# Designing a minibinder against an archaeal PilT domain protein

The target is an archaeal PilT domain protein, possibly a single domain of a longer chain. The site is a mostly helical surface, with aromatic and aliphatic side chains bordered by charged residues and short loops.

Target sequence: MKVLLDTSLLLPTLGIEVERADKILKRLRDHELYYSDFSILECLWVVNSLKKKGKFDYDSFESGIKSILECYAKADINAEIVLKAFEIHEMGHKDIIDCLLYSTALHNNMKFASLDNELKKFVRNNNLEYIFFK

The starting design is a 68-residue minibinder: QTEEERAKLLALLFLLYIILNSSSGSSSSSSSFTKEEKKQIIEKMTKMVRKEFGDEEGDEFEKLAKLN

Structure prediction before any mutation:
């Protein structure tokens, strides 16, 4: 099936450890994996933060970026995706990047792989379509 | 402002860049934005920047959105 990866699930490919990511990544191995440019932007922001702390490994990052571009497909955005994301944000979910990622997955008929329990709870509580990869 | 708030502002600036550089009525039925869609989305982004980062930041964002 087609699965969009949340930012936290891209970070391990870039050499950045994320608690609880390895179990879900193991289950994702046989699926068609997608990424969003907004998650890549978030990854670059995390990398910039680590660079300021002297904890950045350029070789792992370079190798990881090449792996994502070669092995994953890009999920594009359009106006419908963006407008729905702002609607969800106006409903009360504070993180616009989460809203964009959820909307991207929804409109591309993908499951959304995420470790964000707050977003999952928000989706249930507001009767939005529950598209999270298990 | 926190690093997470700065990342959100950068995401909005990146979205603005995508919108301003997309062609209206592209040769395909792909993910291009109409003129009205661009205006609606930019208005929503500007309101969000004002709410989250203040009126000064919102004014600067709006100025950027008007550059060709």
């Amino acid at each position: 099936m087609k699965v969009l990866l949340d930012t936290s699930l891209l970070l391990p490919t870039l050499g950045i450890e994320v608690e609880r990511a390895d179990k879900i990544l193991k289950r994702l191995r046989d699926h068609e994996l997608y990424y969003s440019d907004f998650s890549i932007l978030e990854c670059l922001w995390v990398v910039n933060s680590l660079k300021k702390k002297g904890k950045f490994d350029y070789d792992s990052f370079e190798s990881g970026i090449k792996s994502i571009l070669e092995c994953y497909a890009k999920a594009d955005i359009n106006a419908e995706i963006v407008l729905k994301a702002f609607e969800i944000h106006e409903m009360g979910h504070k993180d616009i990047i989460d809203c964009l990622l959820y909307s991207t997955a929804l409109h591309n008929n993908m499951k959304f792989a995420s470790l964000d329990n707050e977003l999952k709870k928000f989706v249930r509580n507001n009767n939005l379509e529950y598209i999270f990869f298990k | 402002q926190t690093e997470e708030e700065r990342a959100k502002l950068l995401a909005l600036l990146f979205l603005l860049y995508i919108i301003l550089n997309s062609s209206s009525g592209s040769s395909s039925s792909s993910s291009s934005f109409t003129k009205e869609e661009k205006k609606q989305i930019i208005e929503k982004m500007t309101k969000m920047v004002r709410k989250e980062f203040g009126d000064e930041e919102g004014d600067e964002f709006e100025k950027l959105a008007k550059l060709n």

The binder's first helix lies along target F38, L41, W45, I96 and I97. Its second helix covers target A79, V82, L83, F86 and H89, and the loop between them passes target I77 and N78.

All the structures and binding changes here come from computation, with no measurement to confirm them. A script picks each swap and applies it to the best design so far, which is also the basis for comparison. Swaps always refer to binder residues.

## The loop and the contacts around target H89

Step 1 introduces S31->Y, and the predicted affinity is essentially conserved. In the binder's loop, S31 only grazes target I77, whereas tyrosine rests against target D76 and I77 and hydrogen bonds to target D37. Those added contacts don't explain the flat result, and the serine stays.

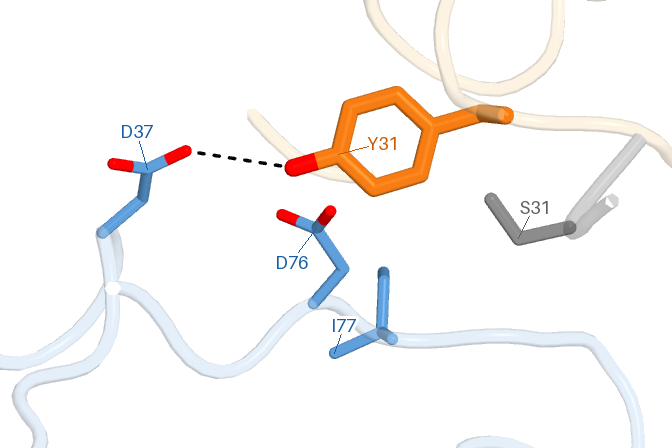
S31->Y near target D37, D76 and I77, with the old binder laid onto the new pose, the old side chain gray, the new one orange and target residues blue. The close-ups each come from a single predicted structure, whose polar contacts are dashed; only those that persist from model to model count as bonds in the text.

In step 2, the calculations indicate that L12->Y favors complex formation. This first-helix leucine hardly reaches target I96, but tyrosine sits against it and hydrogen bonds to target H89. A ring with a polar tip plausibly suits a spot where a greasy side chain adjoins a histidine. Other contacts rearrange too: binder I18 picks up target F38 and binder E3 pairs with target K52, while binder K44 loses its salt bridge to target E90. Y12 is carried forward.

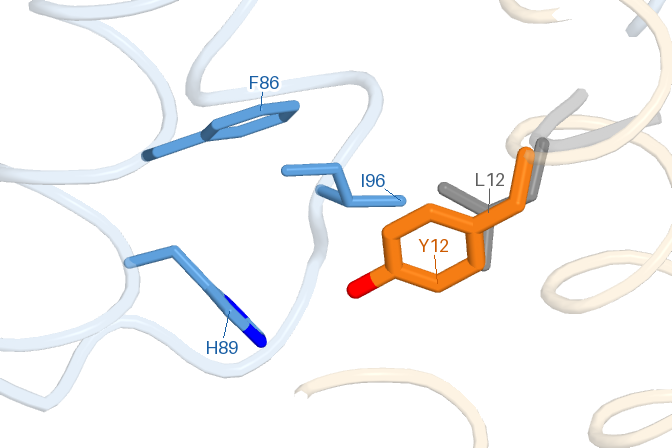
L12->Y beside target F86, H89 and I96.

Here's my read on the prediction for step 3, E52->Y: probably a loss in affinity. From the second helix, glutamate hydrogen bonds to target H89. Tyrosine leans on that histidine without the bond, and binder M48 loses contact with it. Ring contact seems a poor substitute for the polar interaction, so E52 stays.

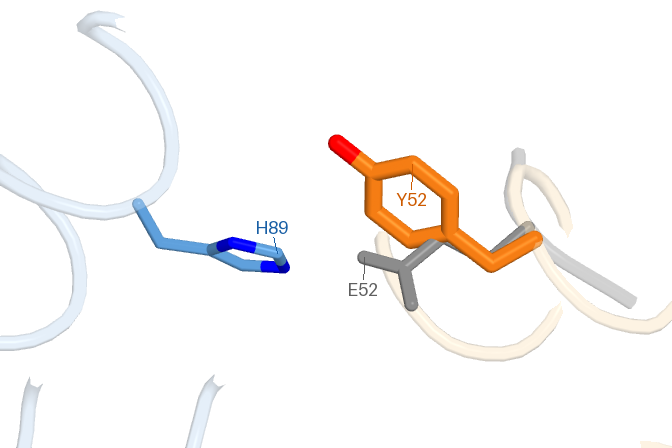
E52->Y next to target H89.

## Around target W45 and H89

Given A7->K in step 4, the variant is expected to surpass the best design so far. Alanine in the first helix touches target W45. Lysine keeps that contact and reaches target E42 to form a salt bridge. The likely attraction is that its hydrocarbon stem can lie along the tryptophan while its amine meets the acid.

Nearby, binder K8 gains a hydrogen bond to the backbone of target K94. Less helpfully, binder E3 loses its salt bridge and binder E4 comes close to the like-charged target D95. K7 joins Y12 in the design.

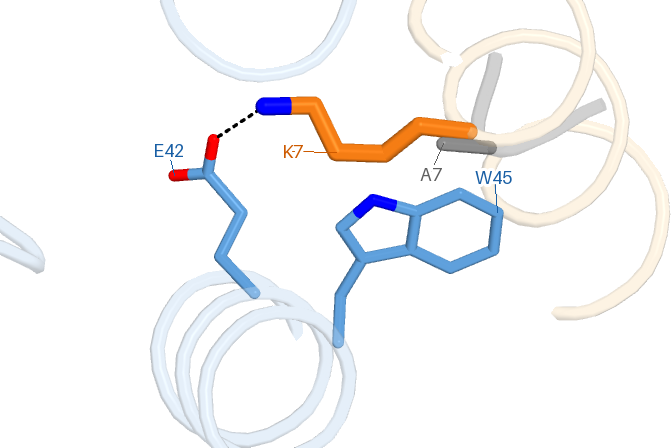
A7->K with target E42 and W45.

Step 5 is E3->R, and predicted recognition of the target is intact but no better. Both residues touch target W45 from the start of the first helix, and arginine adds a hydrogen bond to its backbone. Binder S31 also bonds to target D76, and the E4 charge conflict disappears. The contacts look more promising than the result, and E3 is retained.

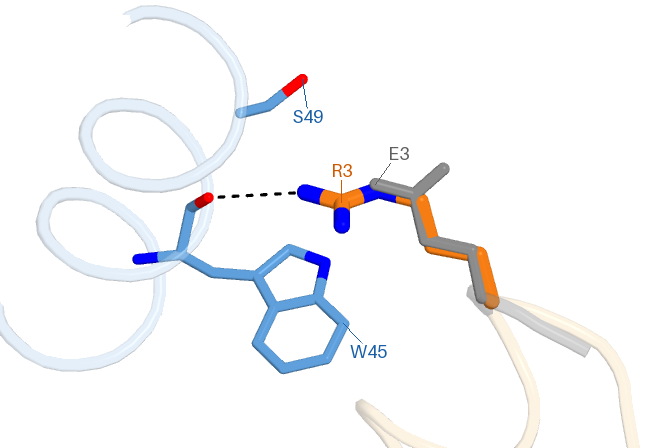
E3->R near target W45 and S49.

For E52->A in step 6, we'd expect weaker binding than the best design so far offers. Alanine gives up the hydrogen bond to target H89 and makes no lasting contact instead. A large replacement and a small one have now both lost this bond and fared worse, which suggests the glutamate's polar end is what counts. E52 stays.

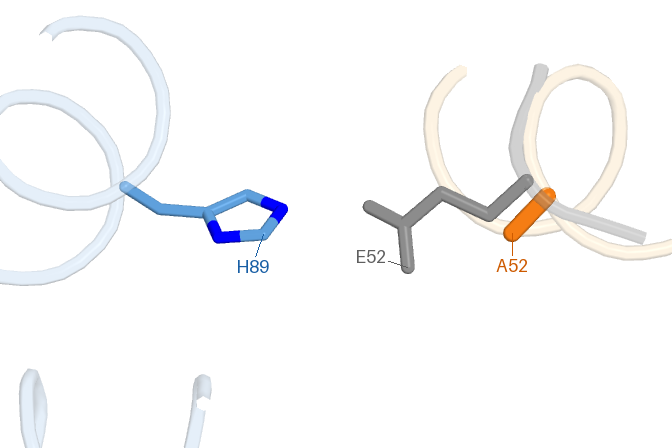
E52->A near target H89.

## The hydrophobic patch from target I77 to I96

Step 7 introduces F33->L, and the predicted affinity is severely compromised. From the loop, phenylalanine spreads across target I77, N78, A79 and V82, while leucine reaches only A79. Binder Y12 also loses its bond to target H89. Leucine is still hydrophobic, so I infer that the ring's size and shape matter, perhaps by anchoring an otherwise flexible, serine-rich loop. F33 is kept.

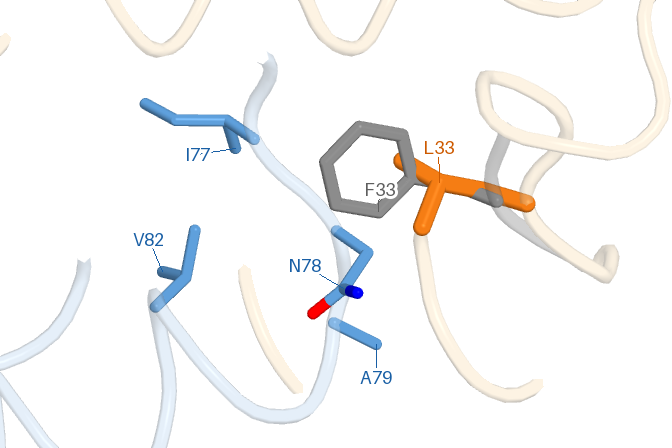
F33->L against target I77, N78, A79 and V82.

In step 8, the calculations indicate that M45->Q strongly disfavors complex formation. Both side chains meet target F86 from the second helix, and the only contact lost is between binder E3 and target W45. That hardly accounts for so large a drop. My guess is that a polar amide is costly to bury against phenylalanine, where methionine is comfortable. M45 remains.

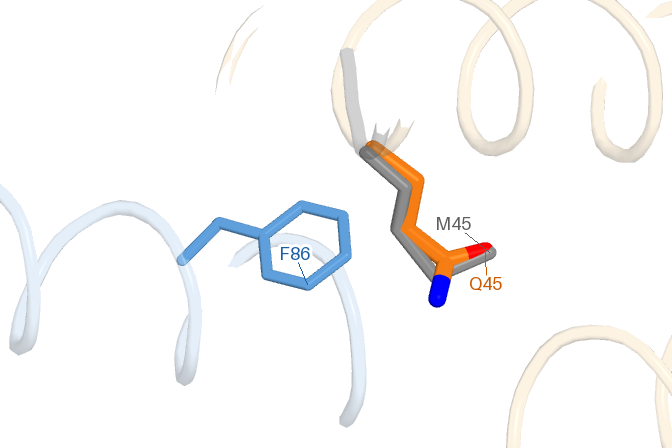
M45->Q beside target F86.

My read on the modelled result of step 9, Y12->M, is a likely loss in affinity. Methionine still lies against target I96 but has no hydrogen bond to target H89, and a new contact between binder K7 and target I97 doesn't make up the difference. Tyrosine now outperforms both leucine and methionine, presumably through some combination of ring and hydroxyl, and it stays.

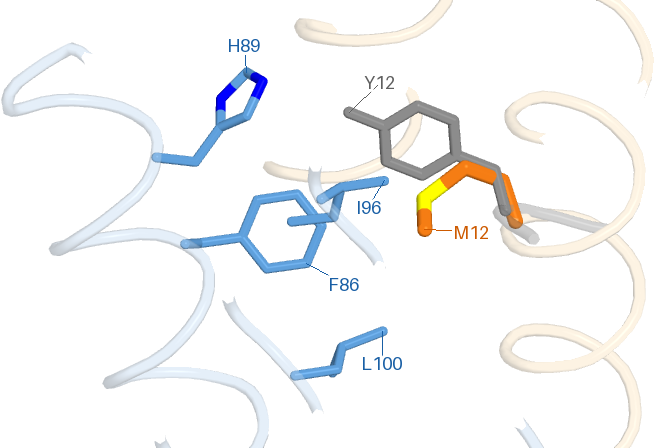
Y12->M among target F86, H89, I96 and L100.

With K8->E in step 10, the variant is expected to roughly equal the best design so far. This first-helix lysine bonds to the backbone of target K94. Glutamate instead touches target I96 and bonds to its backbone, but puts a negative charge near target D95, and binder Y12 loses its bond to target H89. The gains and losses may simply cancel, and K8 stays.

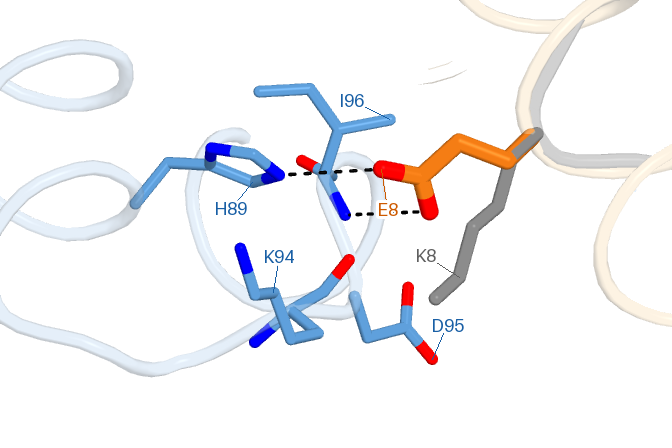
K8->E near target H89, K94, D95 and I96.

Step 11 tries Q40->T, and predicted recognition is about the same. Glutamine on the second helix rests against target L83, which the shorter threonine only brushes. That contact apparently contributes little, and the design keeps Q40.

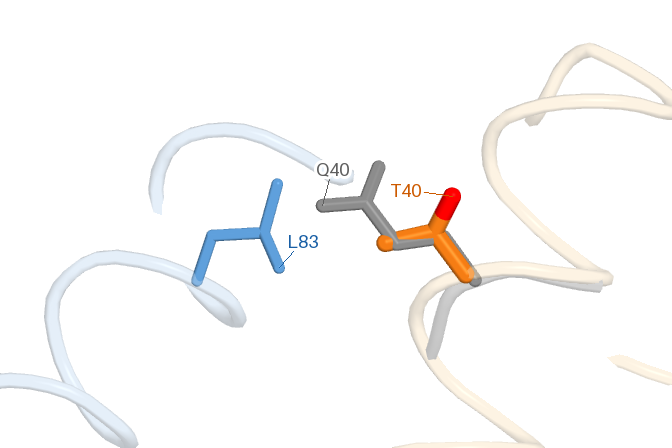
Q40->T next to target L83.

## The loop and the neighboring helix surfaces

For S30->G in step 12, we'd expect binding on par with the best design so far. This loop serine makes only glancing contact with target I77, and glycine just skims target D76 and I77. There seems to be little for a small side chain to do here, so nothing is carried forward.

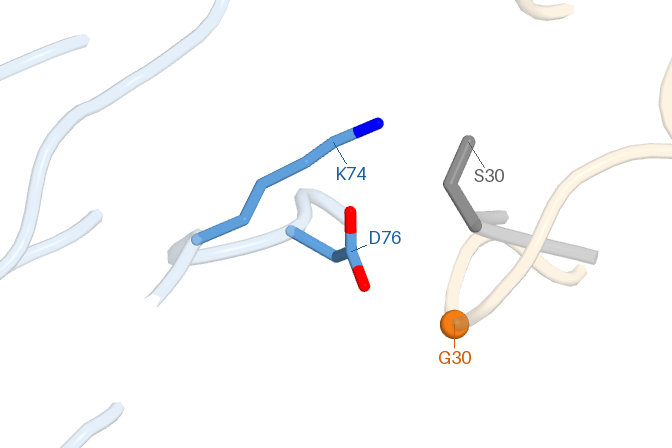
S30->G near target K74 and D76.

Step 13 puts L15->Q into the binder, and the predicted affinity is compromised. Leucine in the first helix nestles among target F38, V82 and F86. Glutamine holds no consistent contact, and the binder shifts on the target. Binder E3 and R6 leave target W45, R6 forms salt bridges with target E42 and D95, and binder L9 meets target I96. The new contacts don't rescue it, so the leucine probably helps seat the whole helix. L15 stays.

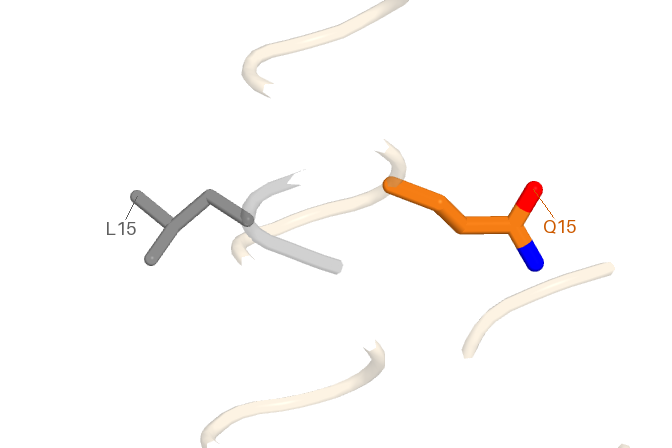
L15->Q with the old binder laid onto the new pose and no target residue close enough to be drawn.

In step 14, the calculations indicate that S30->W disfavors complex formation. Where serine grazes target I77, tryptophan lies against target D37, and binder S31 gains a bond to the backbone of target I77. The contacts give no clear cause, though a bulky ring beside an aspartate may hinder its access to water. Serine is retained.

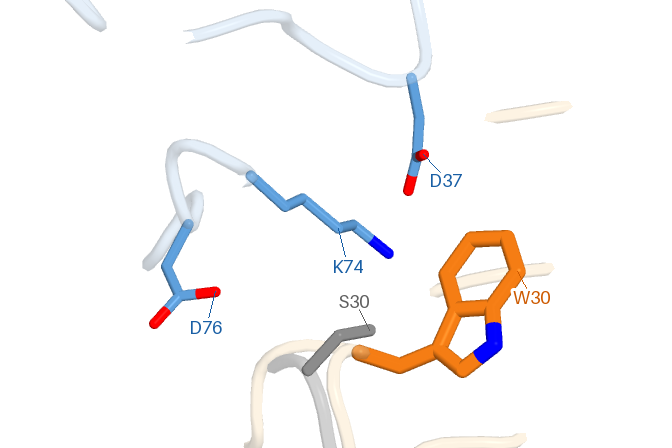
S30->W near target D37, K74 and D76.

Going by the prediction, I read step 15, E37->V, as a probable loss in affinity. Glutamate early in the second helix rests on target A79, which valine scarcely reaches. Binder Q40 also loses target L83, and binder K8 loses its bond to the backbone of target K94. Valine's shorter reach and lower helix propensity could both contribute. E37 stays.

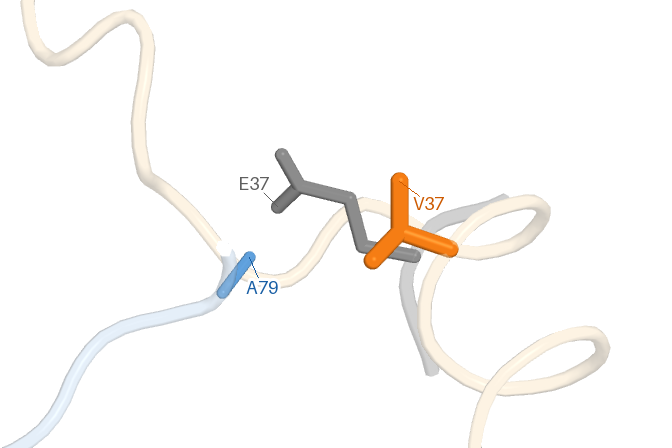
E37->V beside target A79.

## The target loops around D95 and D76

Given K8->Q in step 16, the variant is expected to bind better than the best design so far. Lysine's bond to the backbone of target K94 gives way to a glutamine that lies against target D95 and hydrogen bonds to both D95 and the backbone of target I96. Glutamate reached that backbone too, but brought a like charge near D95. A neutral amide can donate and accept hydrogen bonds without that repulsion, which may explain its advantage. Q8 is carried forward.

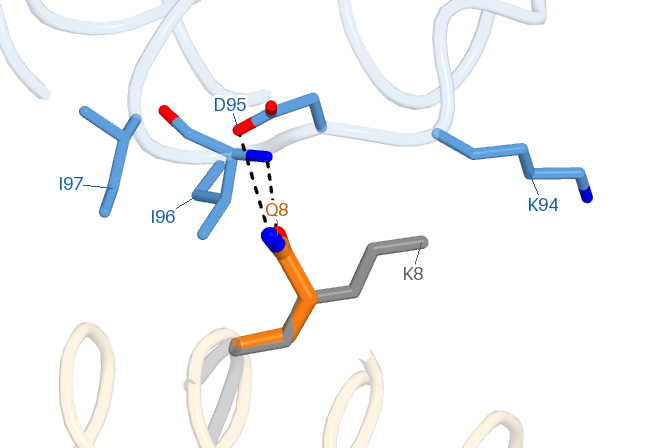
K8->Q with target K94, D95, I96 and I97.

Step 17 revisits S30->G with Q8 in place, and predicted recognition is again essentially unchanged. Serine brushes target I77 and N78, while glycine brushes target D76 and I77. Neither appears to engage the target much, and S30 stays.

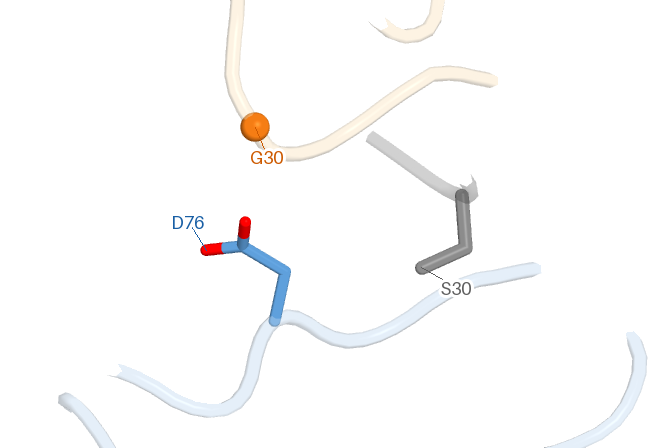
S30->G near target D76, with the old binder laid onto the new pose.

## What this target wants from a binder

The best design overall combines A7->K, K8->Q and L12->Y. It is predicted to bind far better than the starting design, and its interface is modelled with confidence.

Final sequence: QTEEERKQLLAYLFLLYIILNSSSGSSSSSSSFTKEEKKQIIEKMTKMVRKEFGDEEGDEFEKLAKLN

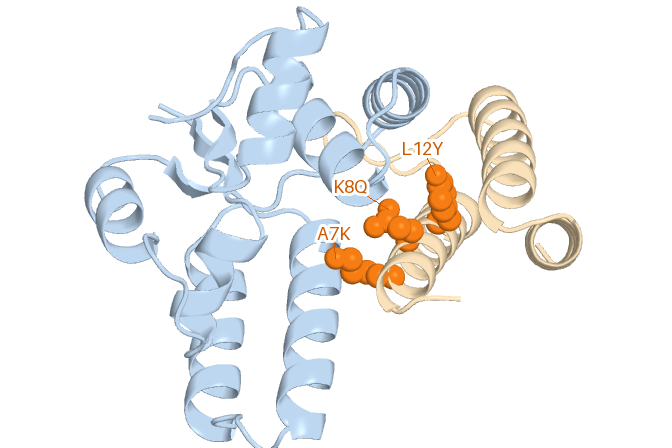
The whole final complex, with the target pale blue, the binder pale orange and side chains that differ from the start shown as orange spheres.

The predictions favor a hydrophobic center: an aromatic ring at binder 33 over target I77 to V82, methionine at binder 45 against target F86, and leucine at binder 15 among target F38, V82, F86 and L100. Binder L10, A11, F14, I18, I41 and M48 complete that surface, though no swap tests them.

Around it, they favor well-matched polar groups. Lysine at binder 7 spans target W45 and E42, and glutamine at binder 8 meets target D95 and the I96 backbone. Tyrosine at binder 12 and glutamate at binder 52 both hydrogen bond to target H89. Glutamate is also preferred to valine at binder 37, beside target A79.

The changes to avoid, by these predictions, are shrinking F33 to leucine, putting a polar amide at binder 15 or 45, giving up the H89 partners, and placing a bulky tryptophan at binder 30. Binder positions 3, 31 and 40 tolerate the swaps tried, but extra contacts at 3 and 31 bring no clear predicted gain.